Client: The target is the sulfur carrier protein ThiS from Bacillales: MNLIINSDEVLVDDAVSTVADLLSYFELDQKVAIVELNRVILEKSKHADARLANGDVVEIVHFVGGG

The starting antibody Fv is: VH: QVQLVQSGAEVKKPGSSVKVSCKASGGSFIPFNYSWVRQAPGQGLEWMGGITPQRGTTNYAQKFQGRVTITADESTSTAYMELSSLRSEDTAVYYCARKLIIYIPGLNGLDVWGQGTLVTVSS VL: AIRMTQSPSSVSASVGDRVTITCRASQGISIDLAWYQQKPGRAPKLLISTASSLQSGVPSRFSGGGSGRGFTLTISSLQLEDFATYYCQQDYSTPLTFGQGTKVEIK

Structure prediction before any mutation:
Amino acid sequence: MNLIINSDEVLVDDAVSTVADLLSYFELDQKVAIVELNRVILEKSKHADARLANGDVVEIVHFVGGG
Amino acid sequence: QVQLVQSGAEVKKPGSSVKVSCKASGGSFIPFNYSWVRQAPGQGLEWMGGITPQRGTTNYAQKFQGRVTITADESTSTAYMELSSLRSEDTAVYYCARKLIIYIPGLNGLDVWGQGTLVTVSS
Amino acid sequence: AIRMTQSPSSVSASVGDRVTITCRASQGISIDLAWYQQKPGRAPKLLISTASSLQSGVPSRFSGGGSGRGFTLTISSLQLEDFATYYCQQDYSTPLTFGQGTKVEIK
Repeated sequence: MNLIINSDEVLVDDAVSTVADLLSYFELDQKVAIVELNRVILEKSKHADARLANGDVVEIVHFVGGG
Repeated sequence: QVQLVQSGAEVKKPGSSVKVSCKASGGSFIPFNYSWVRQAPGQGLEWMGGITPQRGTTNYAQKFQGRVTITADESTSTAYMELSSLRSEDTAVYYCARKLIIYIPGLNGLDVWGQGTLVTVSS
Repeated sequence: AIRMTQSPSSVSASVGDRVTITCRASQGISIDLAWYQQKPGRAPKLLISTASSLQSGVPSRFSGGGSGRGFTLTISSLQLEDFATYYCQQDYSTPLTFGQGTKVEIK
């Protein structure tokens, strides 16, 4: 599956199907503050049910202090 | 909890080659950059190059271009660095380290390091 | 390649002192700078990424700042366990490059 993640084109394992799977793939499960899928902010409760498709645009934000 | 475990210390003669392994365990292998950094006795850190298995790409510092080969084996979750035509000035501790391949401010940087591999080049 | 220059090369300080280490890049690198701590015989440890982001488990007395070409690492109250060598590293472009290091010695 080919995704655009934080403005970079990234090929991910075919086993990645949901936003939760994507976060686990990058070892981000406990590190991410905000996920935006196709310009829609997803609540953490929705990550396991949010399915990914080829060409999807994902923005991942870590909580960064001082900004 | 991800770990990078490197192969053991080696003693080599000038003109020979060394291949150091770096096995990732306890996490994903493919979506990270694996970099090799060396440190001669009493000296600073020197980046040699790295591999991004997800893209199949390598980059080398110009100083090592032509002498270093960095590879990855996905089936064993292992990165390798081979340095050829060894000289006494190649005596150093060789580290592998990994970083995230996507840009996320606050999460970028070489966050996991192997224990280091001492390579001694002497006649 | 982007040259990274640290100052000072070494500093001798007492427990409780404020220590500031500077790092300058030969060209703009935005905020793509990391700081590492290394104790003798050990692998480096990532302290700060993207100029100012403190890594998990790193004491709050460590802080980083700067952007573009000039960066700082500050230890607000030096402790005995902070005796180490500190390296900056640009993560803006390959080849990745380190500063020459700053050795922090306890007086």

Consultant: All structures and outcomes here are computed predictions, untested by experiment.

Client: Numbering each chain sequentially and leaving target residues unprefixed, H:Phe32 rests against Phe26 and Glu27, H:Ile101 meets Phe26, and L:Ser53 grazes Val64. Is H:Phe32→His + H:Ile101→His + L:Ser53→Trp worse at binding than the start?

Consultant: Yes, far worse by prediction, with no reliable pose. Two polar histidines probably cover the hydrophobic Phe26 poorly. The start remains the incumbent.

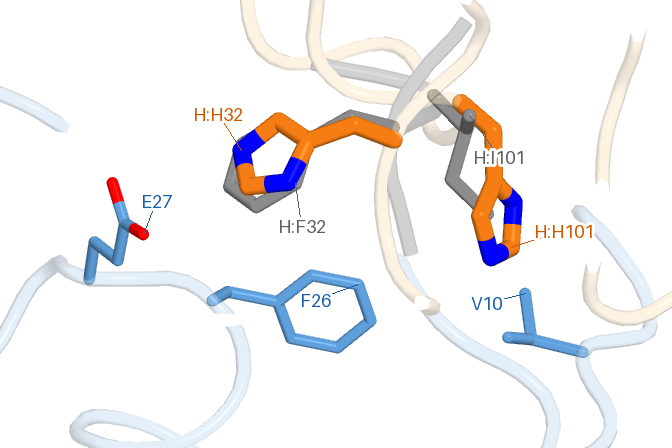
H:Phe32→His + H:Ile101→His near Val10, Phe26 and Glu27, with old side chains gray, new ones orange and target residues blue. Each close-up shows one of several predicted models, with close polar atoms joined by dashes; a bond that most other predictions lack is treated as absent in the text.

Client: H:Arg55 hydrogen-bonds to Glu9's backbone, and H:Leu107 lies against Lys31 and His62. What is the net effect of H:Phe32→Leu + H:Arg55→Asp + H:Leu107→Asp?

Consultant: A large predicted loss, leaving no trustworthy complex. This acidic target may repel the added carboxylates.

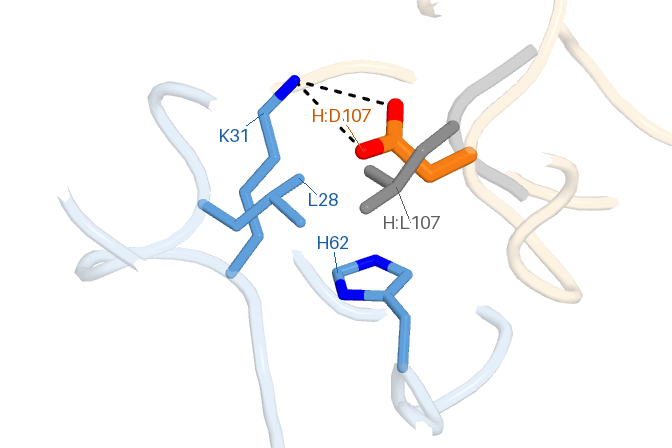
H:Leu107→Asp beside target Leu28, Lys31 and His62.

Client: H:Gln54 bonds to Leu11's backbone, H:Leu100 contacts Phe26, and H:Gly106 skims His62 and Val64. True or false: H:Gln54→Met + H:Leu100→Met + H:Gly106→Pro would favor binding.

Consultant: False; modelled binding suffers badly, and the placement is uncertain. Methionine lacks glutamine's hydrogen-bonding amide, and proline may distort CDR-H3.

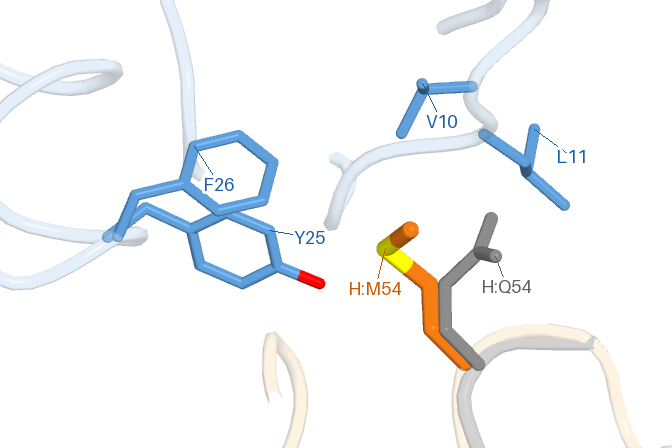
H:Gln54→Met overlaid on the earlier pose, near target Val10 and Leu11.

Client: H:Ser28 hydrogen-bonds to Tyr25's backbone and, through its own backbone, to Glu27. In what direction, if any, would H:Ser28→Met + H:Gln54→Phe + H:Leu107→Gln move binding?

Consultant: Sharply downward in the prediction, without a dependable pose. Losing side-chain hydrogen bonds and leucine's packing together could explain it.

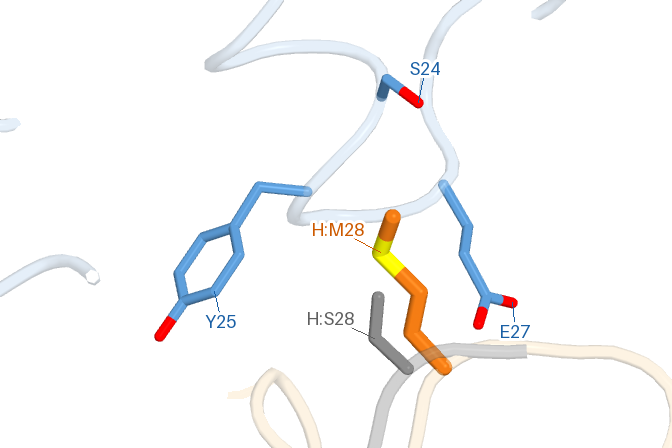
H:Ser28→Met overlaid on the earlier pose, near target Tyr25 and Glu27.

Client: With H:Leu107→Thr + L:Ser53→Trp, at the positions facing Lys31, His62 and Val64, is binding tightened or loosened?

Consultant: Greatly loosened, by the look of the prediction, and no convincing arrangement emerges. Threonine may be too short, or tryptophan too bulky.

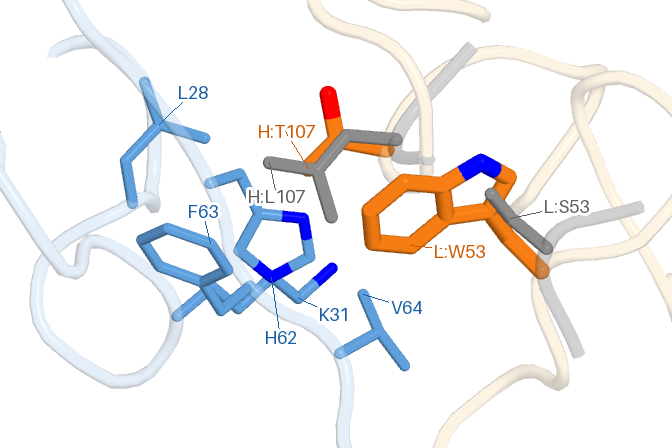
H:Leu107→Thr + L:Ser53→Trp around target Lys31, His62 and Val64.

Client: H:Pro105, like H:Gly106, brushes His62 and Val64. Is H:Pro105→Ile + H:Gly106→Asp + L:Ser53→Thr expected to keep, gain or lose binding?

Consultant: Expected to lose a great deal. H:Ile105 has no stable contact and L:Thr53 grazes Val64, although H:Asp106 meets His62 and Val64 and bonds to the latter's backbone. Perhaps the loop needs glycine's flexibility more than extra contacts.

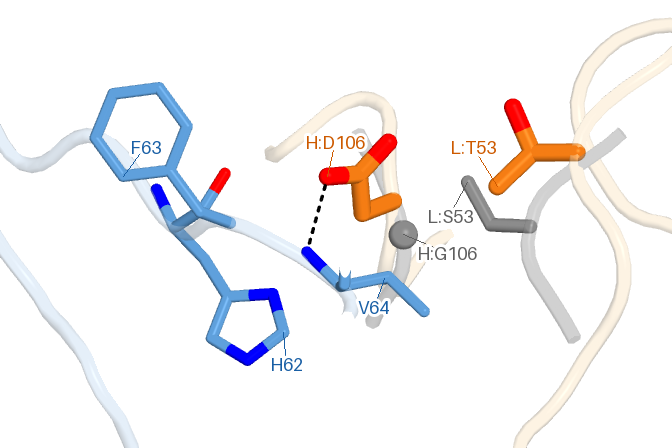
H:Gly106→Asp + L:Ser53→Thr near target His62 and Val64.

Client: In CDR-H1, H:Gly26 has no lasting contact, H:Ser28 makes its two hydrogen bonds, and H:Ile30 just reaches Tyr25. Does H:Gly26→Lys + H:Ser28→Phe + H:Ile30→Ser bind worse than the incumbent?

Consultant: No, it is predicted to bind better and becomes the incumbent. H:Phe28 lies against Asp13 and Tyr25, H:Ser30 hydrogen-bonds to Tyr25, and H:Lys26 finds no steady partner. Elsewhere, H:Gln54 gains packing with Leu11 while H:Ile104 leaves Leu28. Tyr25, both aromatic and polar, plausibly suits the new pair, though no mutation is isolated.

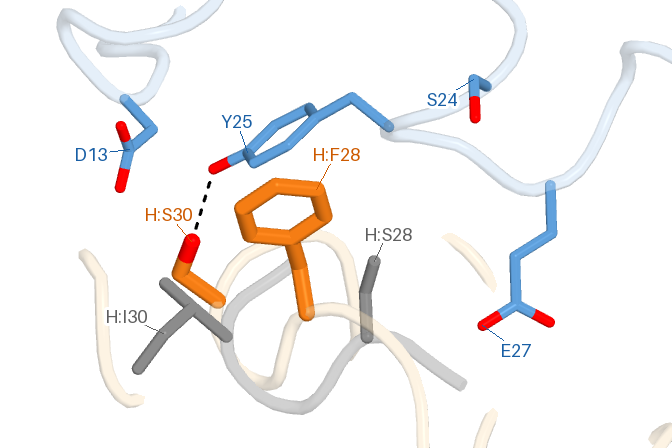
H:Ser28→Phe + H:Ile30→Ser beside target Asp13 and Tyr25.

Client: H:Arg55 now only skims Asp8, Glu9 and Val10, H:Pro105 grazes His62, and H:Leu107 still meets Lys31 and His62. What is the net effect of H:Arg55→Phe + H:Pro105→Ala + H:Leu107→Ile?

Consultant: A net loss in computed binding. H:Phe55 and H:Ala105 make only glancing contacts, while H:Ile107 keeps leucine's partners and, like H:Ile104, gains Leu28. The contacts don't explain the loss; removing a positive charge near acidic residues might.

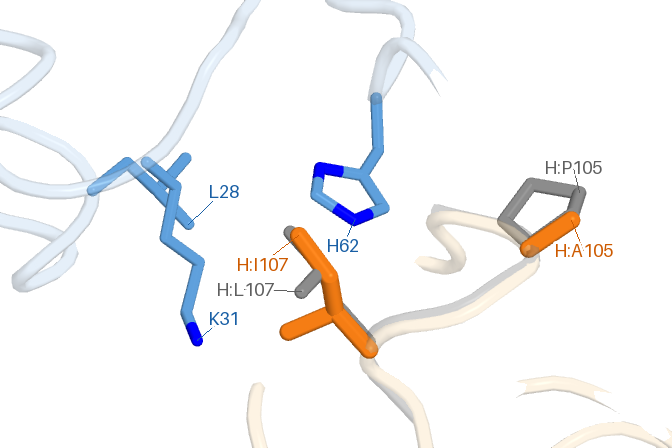
H:Leu107→Ile + H:Pro105→Ala near target Leu28, Lys31 and His62.

Client: L:Ser53 currently has no steady contact. True or false: H:Arg55→Lys + L:Ser53→Gly would favor binding.

Consultant: True, as modelled, and both carry forward. H:Lys55 brushes Glu9, L:Gly53 brushes Val64 and Gly65, and H:Ile104 regains Leu28. Keeping the charge while trimming bulk may let the partners settle together.

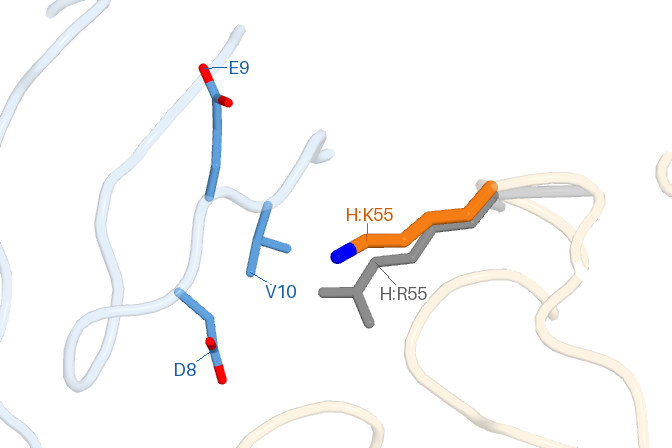
H:Arg55→Lys beside target Asp8, Glu9 and Val10.

Client: H:Phe32 leans on Glu27, H:Arg98 forms a salt bridge with it, and H:Gly106 skims His62 and Val64. Which way, if any, would H:Phe32→Ser + H:Arg98→Leu + H:Gly106→Phe move binding?

Consultant: Steeply downward, the prediction says, with no credible pose. Glu27 presumably loses both its cover and its countercharge, and phenylalanine may crowd the loop.

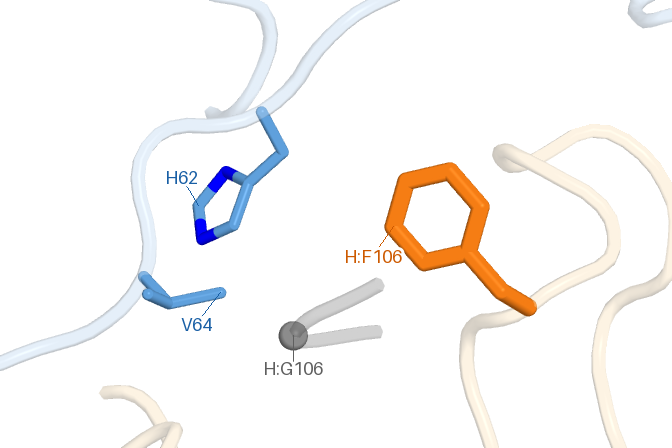
H:Gly106→Phe overlaid on the earlier pose, near target His62 and Val64.

Client: H:Phe28 covers Asp13 and Tyr25, and H:Leu100 sits against Phe26. Does H:Phe28→Ser + H:Leu100→Tyr tighten or loosen binding?

Consultant: It loosens predicted binding greatly. H:Ser28 recovers its original bonds, and H:Tyr100 trades Phe26 for Leu28, bonding to Lys31 and Glu27's backbone. The H:Ser30–Tyr25 bond and H:Ile104–Ile60 contact vanish. New hydrogen bonds apparently cannot replace the lost packing.

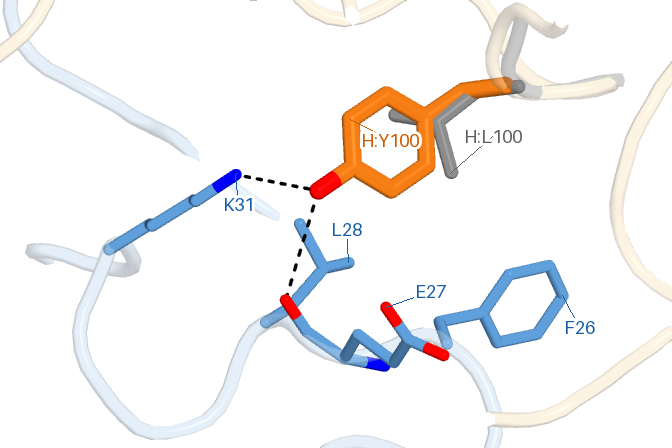
H:Leu100→Tyr among target Phe26, Glu27, Leu28 and Lys31.

Client: H:Pro31 contacts Tyr25 and Phe26, H:Gln54 rests on and bonds to Leu11, and H:Pro105 brushes His62 and Val64. Should H:Pro31→Ala + H:Gln54→Asn + H:Pro105→Thr keep, gain or lose binding?

Consultant: A gain is expected, making this mutant the incumbent. H:Ala31 and H:Thr105 preserve the prolines' contacts, H:Asn54 keeps only the backbone bond, and H:Lys55 gains one to Glu9's backbone. Removing prolines may relax the loops, or the shorter amide may draw CDR-H2 closer.

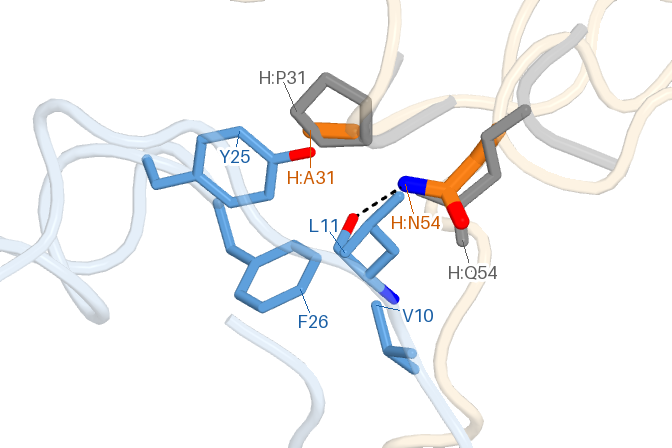
H:Gln54→Asn + H:Pro31→Ala near target Leu11, Tyr25 and Phe26.

Client: H:Leu100 contacts Phe26, and H:Tyr103's backbone bonds to Asn6. Is H:Leu100→Glu + H:Tyr103→Gln worse at binding than the incumbent?

Consultant: Yes, far worse as computed. Both contacts persist, but the H:Ser30–Tyr25 bond and H:Ile104–Ile60 contact go. Burying a carboxylate against Phe26 is probably costly.

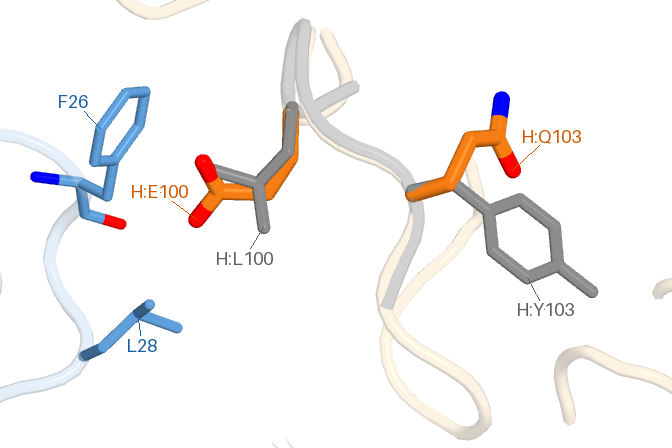
H:Leu100→Glu + H:Tyr103→Gln with target Phe26 and Leu28.

Client: H:Thr105 lightly touches His62 and Val64, L:Leu54 grazes Gly65, and L:Ser56 grazes Lys31. What is the net effect of H:Thr105→Leu + L:Leu54→Thr + L:Ser56→Tyr?

Consultant: Essentially none is predicted, so the incumbent stays. H:Leu105 keeps those light contacts, L:Thr54 skims Val64, L:Tyr56 has no stable partner, and H:Ile104 loses Ile60. The mutated positions seem peripheral.

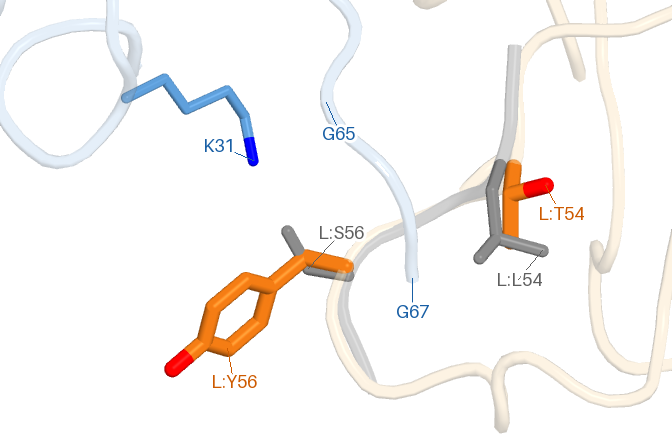
L:Leu54→Thr + L:Ser56→Tyr near target Lys31 and Gly65.

Client: H:Asn54 bonds to Leu11's backbone, H:Lys55 pairs with Asp8 and Glu9's backbone, and H:Leu107 meets Lys31 and His62. True or false: H:Asn54→Arg + H:Lys55→His + H:Leu107→Tyr would favor binding.

Consultant: False; modelled binding falls. H:Arg54 rests on Leu11 and bonds to Val12's backbone, H:His55 bonds to Leu11's, and H:Tyr107 adds a bond to His62. However, the Asp8 salt bridge disappears and H:Ile104 leaves Ile60 and His62, which likely outweighs those additions.

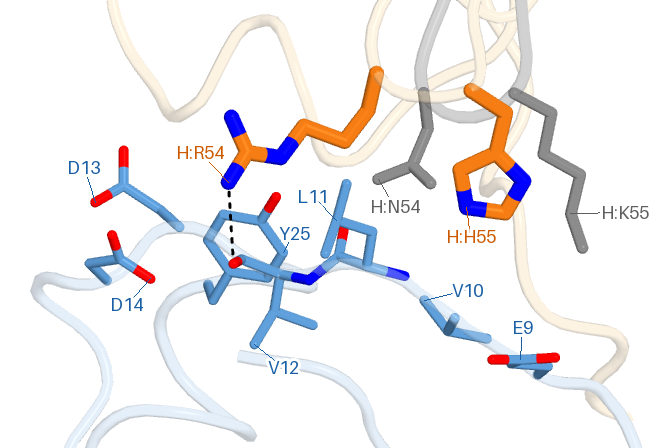
H:Asn54→Arg + H:Lys55→His along target Glu9, Leu11 and Val12.

Client: H:Phe28 covers Asp13 and Tyr25, H:Phe32 meets Glu27, and H:Tyr103 bonds to Asn6. Where would H:Phe28→Trp + H:Phe32→Tyr + H:Tyr103→Phe move binding?

Consultant: Downward, by prediction. Those contacts survive, H:Trp28 adds Ala15, and H:Tyr32 hydrogen-bonds to Glu27. H:Ile104 loses Ile60, but that also happens in a neutral mutant, so the cause is unclear.

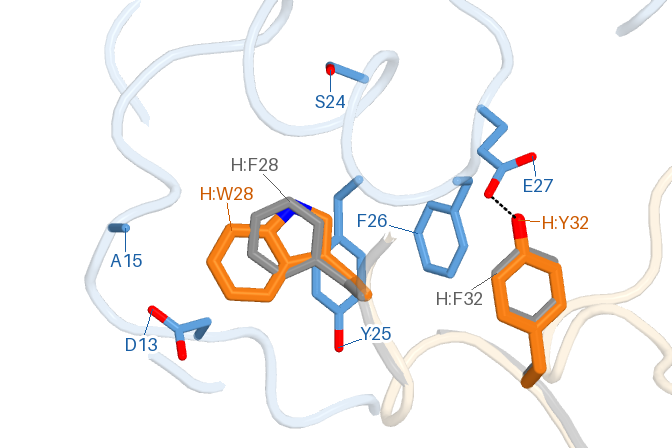
H:Phe28→Trp + H:Phe32→Tyr near target Asp13, Ala15, Tyr25 and Glu27.

Client: H:Gly27 grazes Glu27, H:Ile101 contacts Phe26, and H:Tyr103 bonds to Asn6. With H:Gly27→Ile + H:Ile101→Thr + H:Tyr103→Arg, is binding tightened or loosened?

Consultant: Seemingly neither in the prediction, and the incumbent stands. All three contacts persist. H:Ile102 gains Val10, perhaps offsetting the lost H:Phe28–Asp13 contact and H:Ser30–Tyr25 bond.

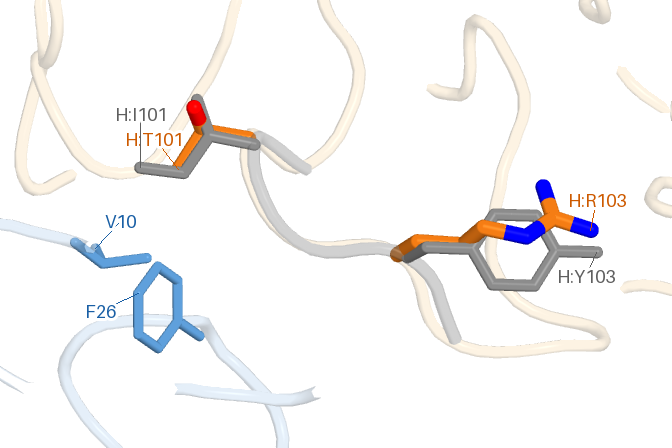
H:Ile101→Thr + H:Tyr103→Arg with target Val10 and Phe26.

Client: Which design is best overall?

Consultant: The one carrying H:Gly26→Lys + H:Ser28→Phe + H:Ile30→Ser + H:Pro31→Ala + H:Gln54→Asn + H:Arg55→Lys + H:Pro105→Thr + L:Ser53→Gly. It has a confidently modelled interface and is predicted to bind far better than the start: VH: QVQLVQSGAEVKKPGSSVKVSCKASKGFFSAFNYSWVRQAPGQGLEWMGGITPNKGTTNYAQKFQGRVTITADESTSTAYMELSSLRSEDTAVYYCARKLIIYITGLNGLDVWGQGTLVTVSS VL: AIRMTQSPSSVSASVGDRVTITCRASQGISIDLAWYQQKPGRAPKLLISTASGLQSGVPSRFSGGGSGRGFTLTISSLQLEDFATYYCQQDYSTPLTFGQGTKVEIK

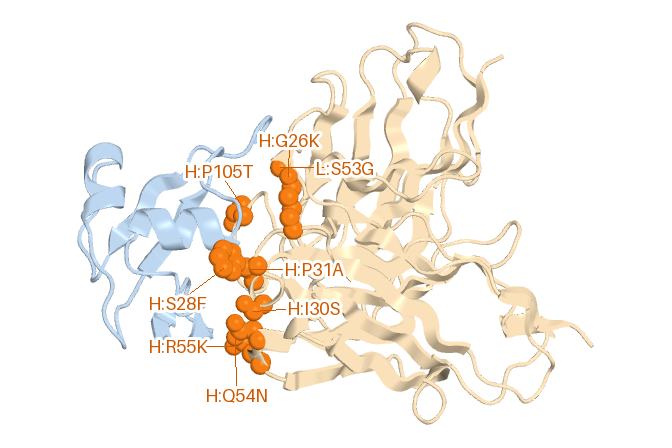
The whole final complex, target pale blue and binder pale orange, with side chains that differ from the start as orange spheres.

Client: What does this target want from a binder?

Consultant: The predictions favor a hydrophobic CDR-H3: H:Leu100, H:Ile101 and H:Ile102 around Phe26, H:Ile104 against Leu28, Ile60 and His62, and H:Leu107 against Lys31 and His62. At Tyr25 they favor aromatic H:Phe28 with small H:Ser30 and H:Ala31. Positive side chains suit the target's acids, with H:Lys55 at Asp8 and H:Arg98 at Glu27, which H:Phe32 also covers. H:Asn54 offers an amide to Leu11's backbone, while H:Tyr103 holds Asn6 through a backbone bond that survives substitution.

They argue against adding negative charge, replacing H:Gly106, or trading packing for extra hydrogen bonds. Every mutant altering H:Phe32, H:Leu100 or H:Leu107 also loses predicted binding. Because the mutations come in groups, each single-position preference remains an inference.